# Minibinder variants against monarch butterfly fatty acid binding protein 2

Target, fatty acid binding protein 2 from Danaus plexippus: MEFLGKTYIRVRDENYKEFLESFGLSDERVKSFISLNQTQSLQKDGDGYVLIYDKPDGQTVIKFKNGVEFEEEVNPNSISKTTLTLDGNVLTHIQNLGTVIINIKREFSADQLVMTITTNLWDGTARRYFKRM

Starting binder, 94 residues: EKLTKEEIKKRFKKIAKVLKIVFEDNPDDPDYDELRKMIDELEKFLDDSDPDSDDFYETFRKLYEKFQDEVDDLLIAVFFPDFSDDKKKKKKKQ

In silico complex, binder last:
Amino acid sequence: MEFLGKTYIRVRDENYKEFLESFGLSDERVKSFISLNQTQSLQKDGDGYVLIYDKPDGQTVIKFKNGVEFEEEVNPNSISKTTLTLDGNVLTHIQNLGTVIINIKREFSADQLVMTITTNLWDGTARRYFKRM
Amino acid sequence: EKLTKEEIKKRFKKIAKVLKIVFEDNPDDPDYDELRKMIDELEKFLDDSDPDSDDFYETFRKLYEKFQDEVDDLLIAVFFPDFSDDKKKKKKKQ
Repeated sequence: MEFLGKTYIRVRDENYKEFLESFGLSDERVKSFISLNQTQSLQKDGDGYVLIYDKPDGQTVIKFKNGVEFEEEVNPNSISKTTLTLDGNVLTHIQNLGTVIINIKREFSADQLVMTITTNLWDGTARRYFKRM
Repeated sequence: EKLTKEEIKKRFKKIAKVLKIVFEDNPDDPDYDELRKMIDELEKFLDDSDPDSDDFYETFRKLYEKFQDEVDDLLIAVFFPDFSDDKKKKKKKQ
């Protein structure tokens, strides 16, 4: 509740570079991704939620209803299936991309947001740490 | 920075592994035919090479960099759609 509508700013990462490298991205693109998502906010929006985070030329906005899967068409033959589930202060975010699955857990507190990122493509665990602005 | 032949081979092997997963998940997408041709071209260049030539290294590096740019765009579109540049992706929306 108290975490809704608050802005959190990134303070540090653990293994996020390695997570990105597991997909085969170039060094330049990995550096670009590390600089993204400097701020995040989860907001109530009617009977659902909006997850907002920054990108180079604006903001990424994910509108969702709690626990309701939605699909994104990445090209005519490729579909991403995504579910975001808020349970208390924990937002579970699953991106089903076919064989590859990306799991993102966001744990909100009064003064901190911790992201934990895993994928079946890579044996490690990445974390991004945020403080409340 | 100049990547060594061994560093490029390691990165190429990782990219090929990930692209195989993408190909298996999307067998009918024509964009994958172009990427397979680029992978074959890069492998052939590595096999045919005289590794001591400066001209070889510069040609190989330019081919790899072109390959990496196109792979980056595909990997982002497939695995990180939230971070795709909408203007770039919508150029292909015909």

The site spans a hydrophobic patch on the target's helices (Phe19, Leu20, Phe23, Phe33), the polar residues Ser26, Asp27 and Arg29, the loop around Thr99, and neighboring strands. The binder approaches with helix 1, helix 3 and the loop after helix 3. All structures and effects on binding come from computation and have not been tested experimentally. Each variant is built from and compared with the incumbent, the best design so far.

## Edges of the helical interface

Q68N, in binder helix 3, leaves predicted affinity about the same. The shorter amide still touches target Ser26 but loses the hydrogen bond to the Gly24 backbone. The pose shifts: binder Arg11 trades its salt bridge with target Asp27 for a bond to Gly24, and binder Asp25 loses its bonds to target Thr99. The starting design remains the incumbent.

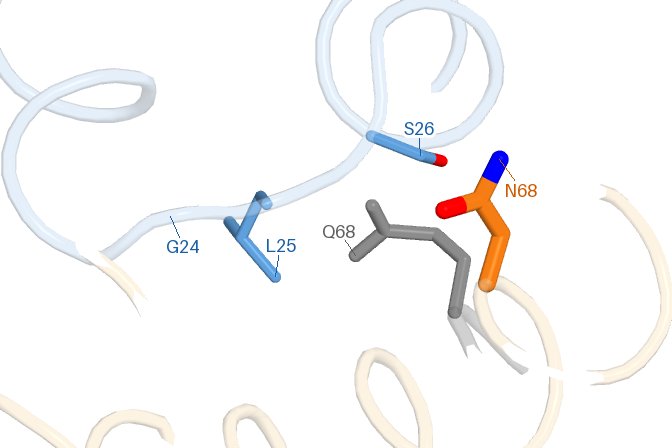
Q68N beside target Gly24, Leu25 and Ser26, with the old side chain gray, the new one orange and target residues blue. Dashes in these pictures mark polar contacts in a single prediction; the text follows the consensus of the predictions, so the two can differ.

With I21H, I76T and A77V together, predicted affinity increases. In helix 1, Ile21 only packs against target Thr99, whereas histidine hydrogen-bonds to it and also reaches Val100 and Leu121. In helix 3, Thr76 replaces packing against target Arg29 with a hydrogen bond while still touching Phe33. Val77 rests on target Asn75, where alanine only grazed Val74. Histidine and threonine can both pack and hydrogen-bond, which may suit these partly polar surfaces, though no change is isolated. This variant becomes the incumbent.

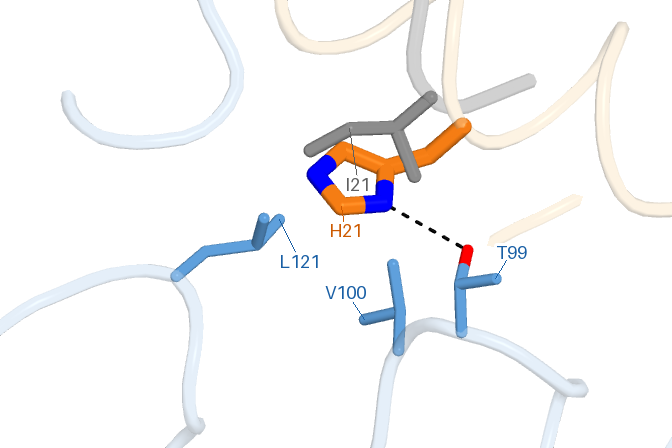
I21H with target Thr99, Val100 and Leu121.

E24D, in helix 1, has little effect on predicted affinity. Glutamate leans on target Thr99, and the shorter aspartate makes no lasting contact, so this packing appears dispensable. Glu24 is kept.

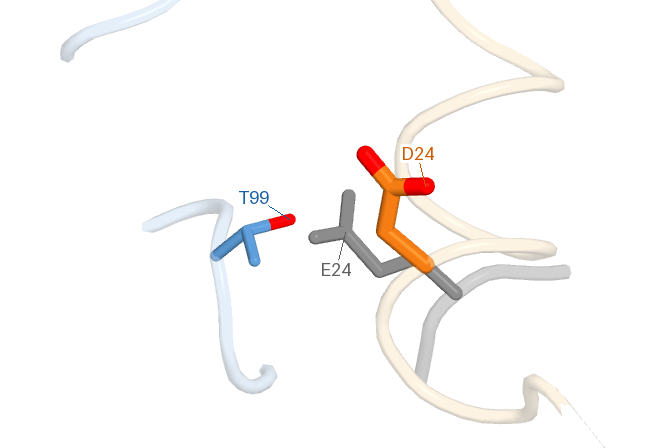
E24D near target Thr99.

S84Y, in the loop after helix 3, also leaves predicted affinity essentially unchanged. The backbone of Ser84 hydrogen-bonds to target Lys55, which the tyrosine only brushes. The ring finds no surface to pack on, and the change is not adopted.

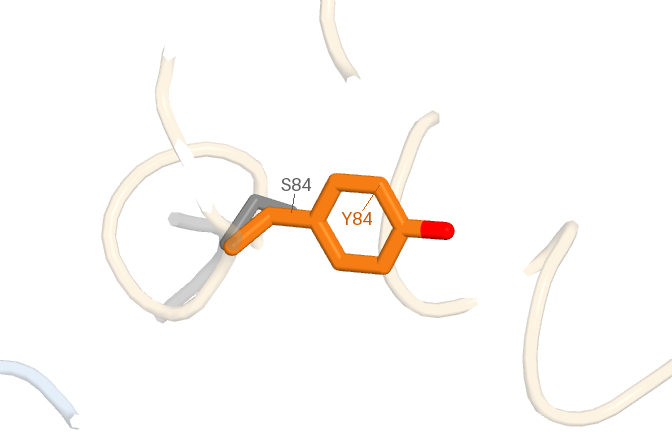
S84Y, with no target residue close enough to be drawn.

## Polar contacts around target Ser26, Asn77 and Thr99

Combining D29K, Q68A and D72S decreases predicted affinity. Lysine at binder loop position 29 touches target Asn77 without the aspartate's hydrogen bond, and Ala68 gives up target Gly24 and Ser26. In helix 3, Asp72 bonds to the backbone and side chain of target Ser26 and contacts Arg29; serine retains only the bond to the Ser26 backbone. The combined loss of hydrogen bonds plausibly explains the result, and the incumbent stands.

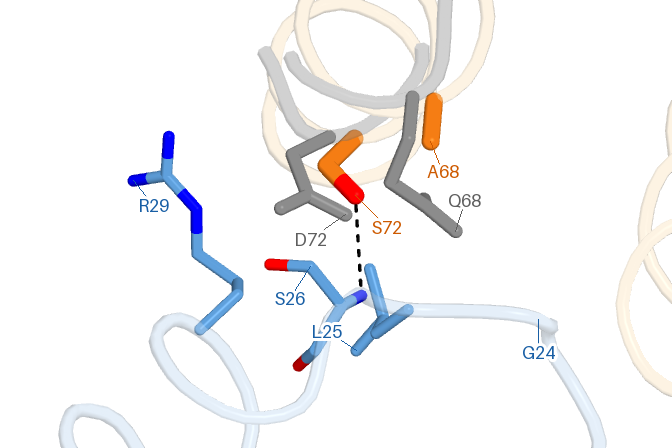
D72S and Q68A with target Gly24, Leu25, Ser26 and Arg29.

Predicted affinity also decreases with N26A, in the loop after helix 1. Both asparagine and alanine make only marginal contact with target Asn77 and Ser78, so local contacts do not explain the drop. The pose shifts, however, breaking the bonds from binder Arg11 to target Asp27 and from binder His21 to target Thr99. Asn26 may help shape the loop, and it is kept.

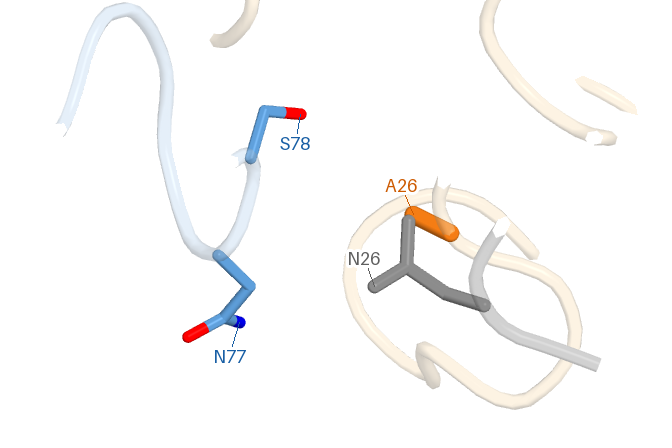
N26A beside target Asn77 and Ser78.

V18M, D25N and D72E together cause a large decrease in predicted affinity, and the complex cannot be modeled with confidence. In the incumbent, binder Val18 packs against target Phe23 and Leu121, binder Asp25 bonds to the backbone and side chain of target Thr99, and binder Asp72 holds target Ser26. Longer side chains or the lost charge may disturb these contacts, but the cause cannot be assigned. The variant is dropped.

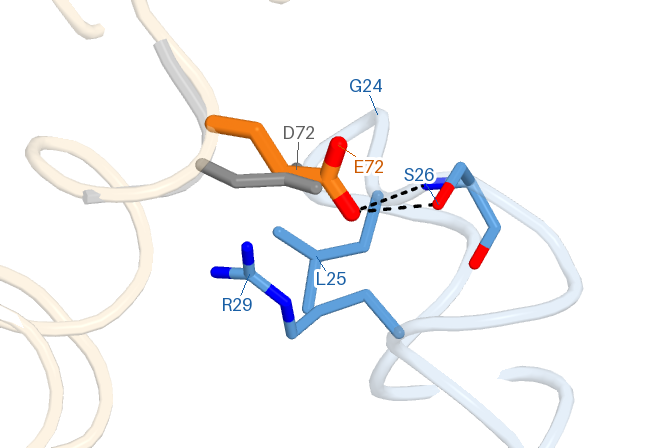
D72E with target Gly24, Leu25, Ser26 and Arg29.

For R11F, V18L and D25S, all in helix 1, predicted affinity falls sharply. Phenylalanine cannot replace the arginine's salt bridge to target Asp27 and makes no stable contact. Leu18 retains target Phe23 and Leu121, while Ser25 holds target Thr99 only through its own backbone. The salt bridge from binder Asp73 to target Arg29 also disappears. Lost polar contacts are a likely cause, and the incumbent is retained.

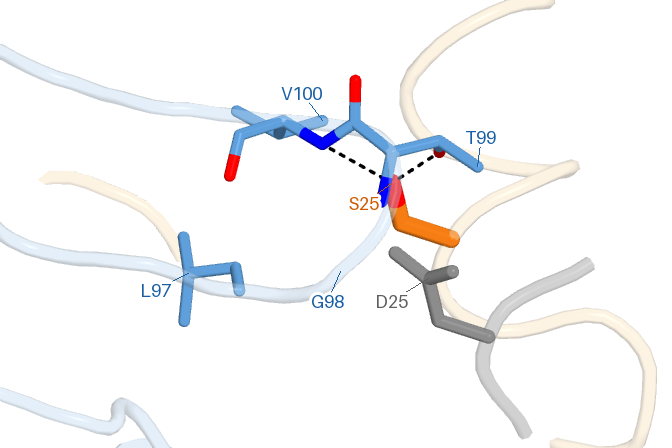
D25S with target Leu97, Gly98, Thr99 and Val100.

R11K, I15V and D72E likewise decrease predicted affinity by a large margin. Lys11 preserves the salt bridge to target Asp27 and adds a bond to the Leu25 backbone, and Val15, in helix 1, still packs on target Gly24. Glu72 keeps the bonds to target Ser26 and gains a salt bridge with Arg29. Minor packing losses at binder Gln68 and Asp82 hardly account for the drop, which the contacts leave unexplained. None of these changes is kept.

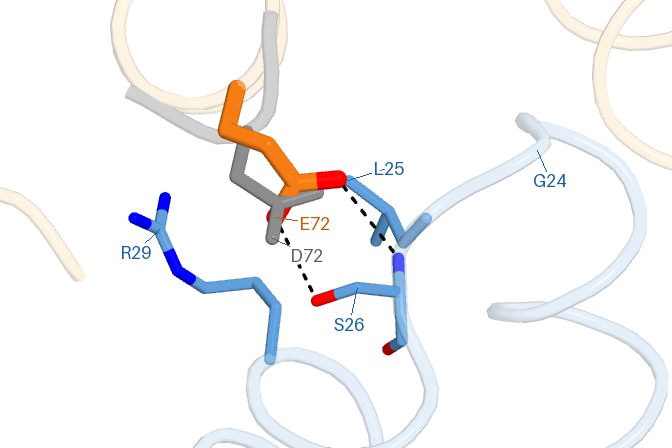
D72E with target Gly24, Leu25, Ser26 and Arg29.

## The hydrophobic patch and its surroundings

F83M, in the loop after helix 3, makes no appreciable difference to predicted affinity. Methionine keeps the phenylalanine's packing on target Phe33 and Leu36 and loses Asn37. A flexible hydrophobic chain appears sufficient here, but Phe83 stays.

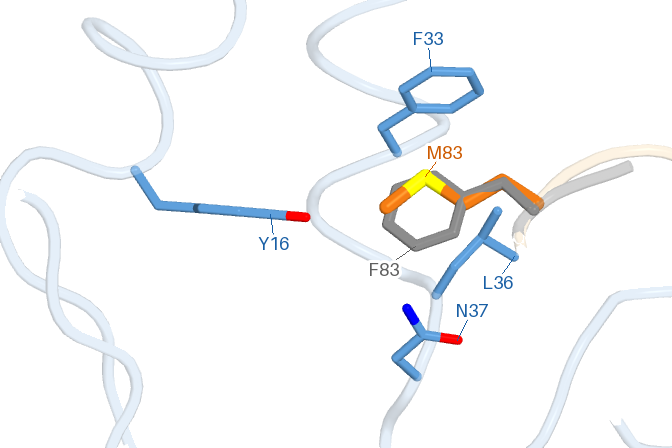
F83M with target Tyr16, Phe33, Leu36 and Asn37.

Predicted affinity holds steady with D31N, D73G and D82N. Asn31, in helix 2, loses the hydrogen bond to target Asn77, and Gly73, in helix 3, loses the salt bridge to target Arg29. In the following loop, Asn82 removes a negative charge near target Glu72, keeps Thr60, bonds to Tyr53 and reaches Ile62. Gains and losses may cancel, or each may be small. The incumbent stands.

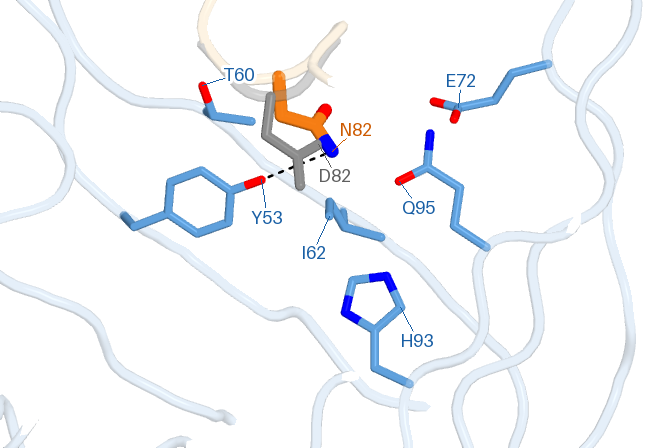
D82N among target Tyr53, Thr60, Ile62, Glu72 and Gln95.

K14I, L75Y and F79M produce a steep decrease in predicted affinity. Ile14, in helix 1, keeps target Ser22 but loses Gly24. In helix 3, the bulkier Tyr75 packs on target Phe23 instead of Leu25, and Met79 loses the phenylalanine's contacts with target Phe23, Leu97 and Val100. The pose shifts, and binder Asp29 leaves target Asn77. Disrupted hydrophobic packing is a plausible cause, though the changes are not separated. The variant is discarded.

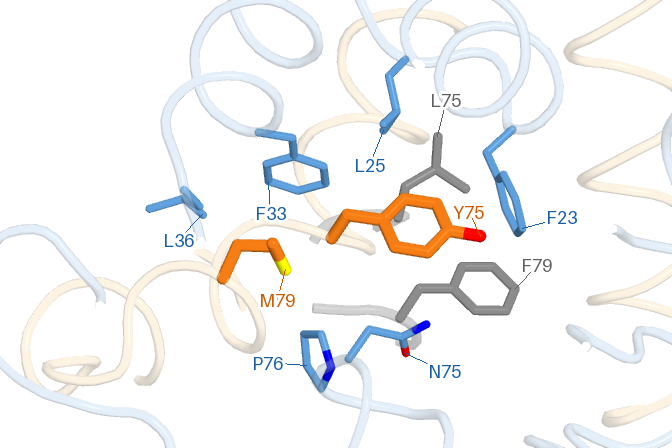
F79M and L75Y near target Phe23, Leu25 and Phe33, with the old binder laid onto the new pose.

With H21F, D25Y and D72Y, predicted affinity drops greatly and no reliable binding pose emerges. Aromatic residues replace binder His21 and Asp25, which hydrogen-bond to target Thr99, and binder Asp72, which bonds to target Ser26. Large rings probably cannot reproduce these close polar contacts. The incumbent is retained.

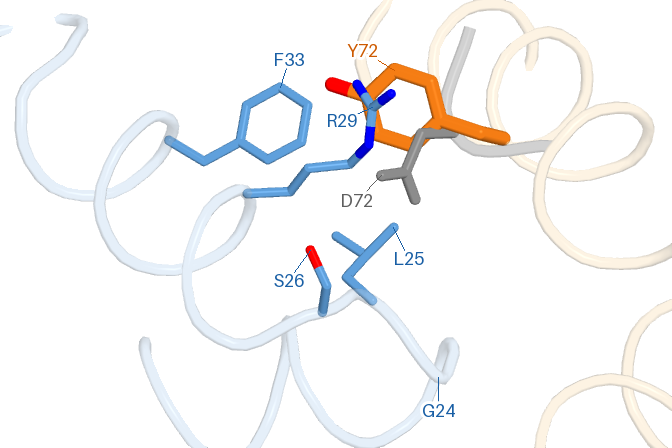
D72Y with target Gly24, Leu25, Ser26, Arg29 and Phe33.

F79Y alone leaves predicted affinity about level. Tyrosine packs on target Phe23, Leu97 and Val100 just as phenylalanine does, suggesting that the ring supplies the contact and the hydroxyl is merely tolerated. Phe79 is kept.

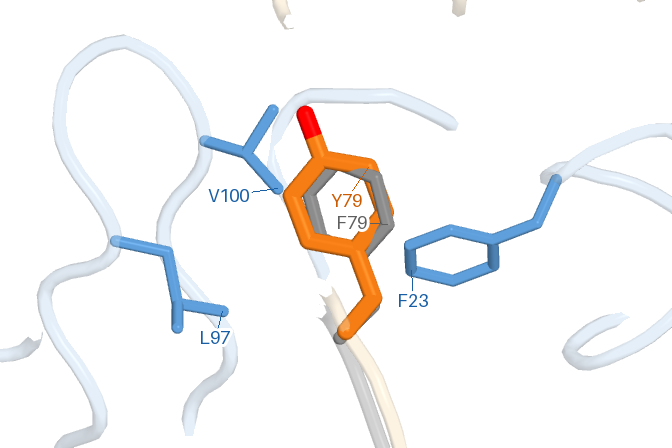
F79Y against target Phe23, Leu97 and Val100.

## The rim near target Pro76 and Asp27

D29H, in the loop after helix 1, increases predicted affinity. Aspartate bonds to and packs against target Asn77, whereas histidine bonds to the Pro76 backbone and packs on that proline. An imidazole can supply both a hydrogen bond and a flat packing face, which may suit this turn better than a carboxylate. The variant becomes the incumbent.

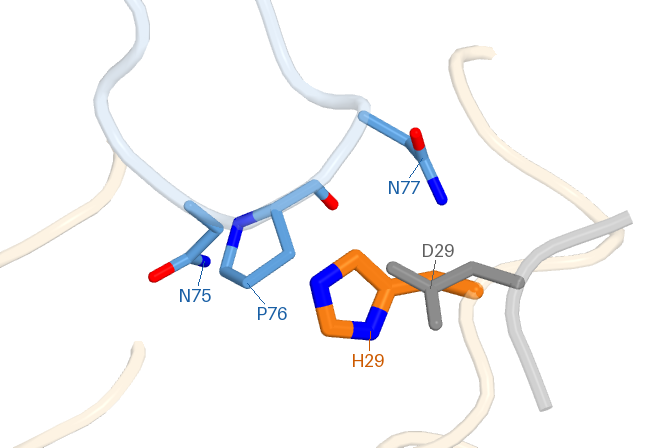
D29H with target Asn75, Pro76 and Asn77.

Under R11H, predicted affinity decreases. Histidine packs on target Gly24 and bonds to its backbone, but the salt bridge to Asp27 is gone, as is a bond from binder Asp82 to target Tyr53. The arginine's reach and charge probably help here, although the earlier lysine-containing variant shows that keeping the bridge is no guarantee. Arg11 stays.

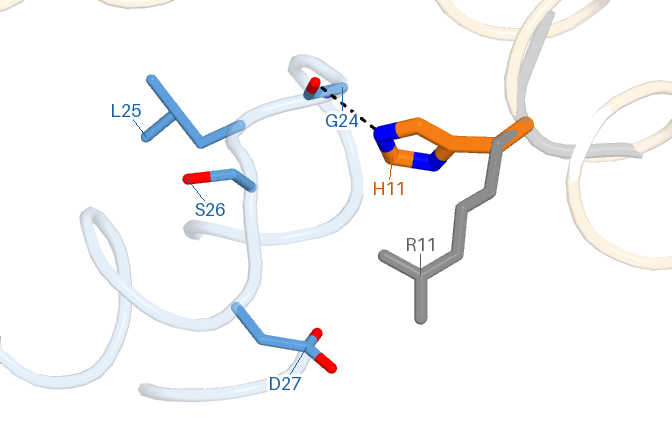
R11H with target Gly24, Leu25, Ser26 and Asp27.

K93N, in the binder's C-terminal tail, is neutral for predicted affinity. Lysine has no persistent contact and asparagine only skims target Asn75 and Pro76, so the change is not adopted.

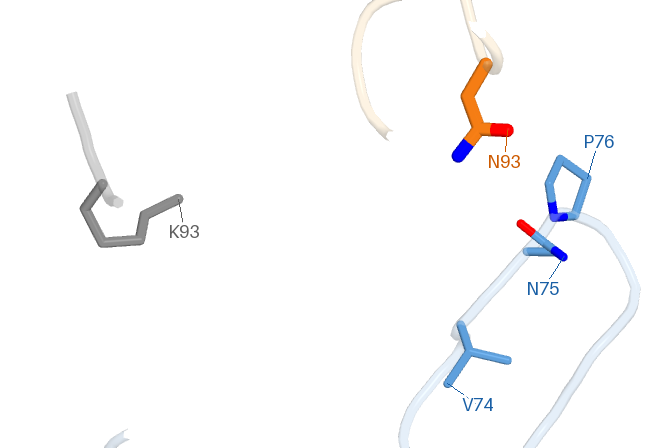
K93N near target Val74, Asn75 and Pro76, with the old binder laid onto the new pose.

K89L, in the same tail, yields no real change in predicted affinity. Leucine grazes target Asn75, where lysine makes no stable contact. Binder Asp82 again loses its bond to target Tyr53, here without evident cost. The incumbent stands.

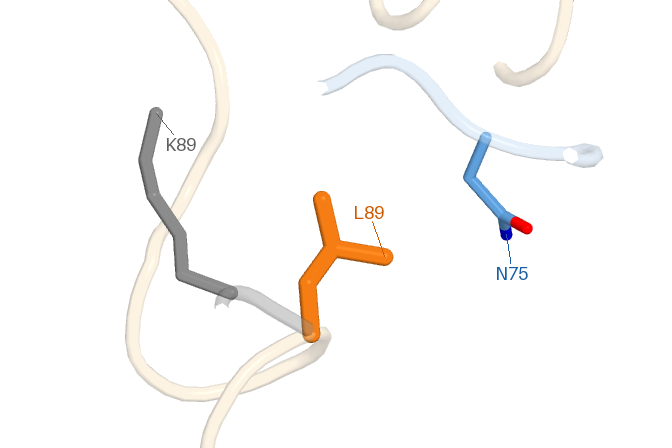
K89L near target Asn75, with the old binder laid onto the new pose.

## The resulting design

The best design carries I21H, D29H, I76T and A77V. Its predicted affinity exceeds that of the start, and its interface is modeled with confidence.

Final binder: EKLTKEEIKKRFKKIAKVLKHVFEDNPDHPDYDELRKMIDELEKFLDDSDPDSDDFYETFRKLYEKFQDEVDDLLTVVFFPDFSDDKKKKKKKQ

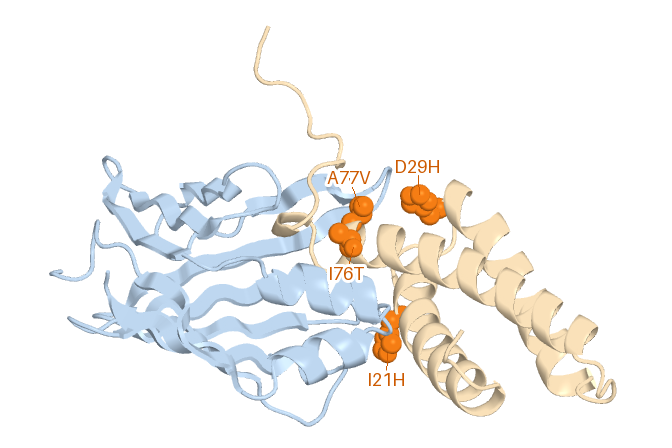
The final complex, with the target pale blue, the binder pale orange and side chains that differ from the start as orange spheres.

## What the target favors

The predictions favor a hydrophobic center ringed by hydrogen bonds. Binder Val18, Leu75, Phe79, Phe80 and Phe83 cover the target's patch around Phe23, Leu25 and Phe33. Either phenylalanine or tyrosine serves at position 79, and methionine is tolerated at 83.

Around that center, the models favor binder Arg11 facing target Asp27, His29 on target Pro76, and Asn26 in the binder's loop. They also favor His21 at target Thr99, Thr76 at target Arg29 and Val77 at target Asn75, supported as a group. Binder Asp25 and Asp72, which bond to target Thr99 and Ser26, are best preserved: every variant replacing either has lower predicted affinity, though always alongside other changes.

The predictions argue against loading those polar positions with bulky aromatics, replacing Leu75 and Phe79 together, or assuming that a set of conservative changes is harmless. The changes tried at binder positions 24, 84, 89 and 93 make little predicted difference.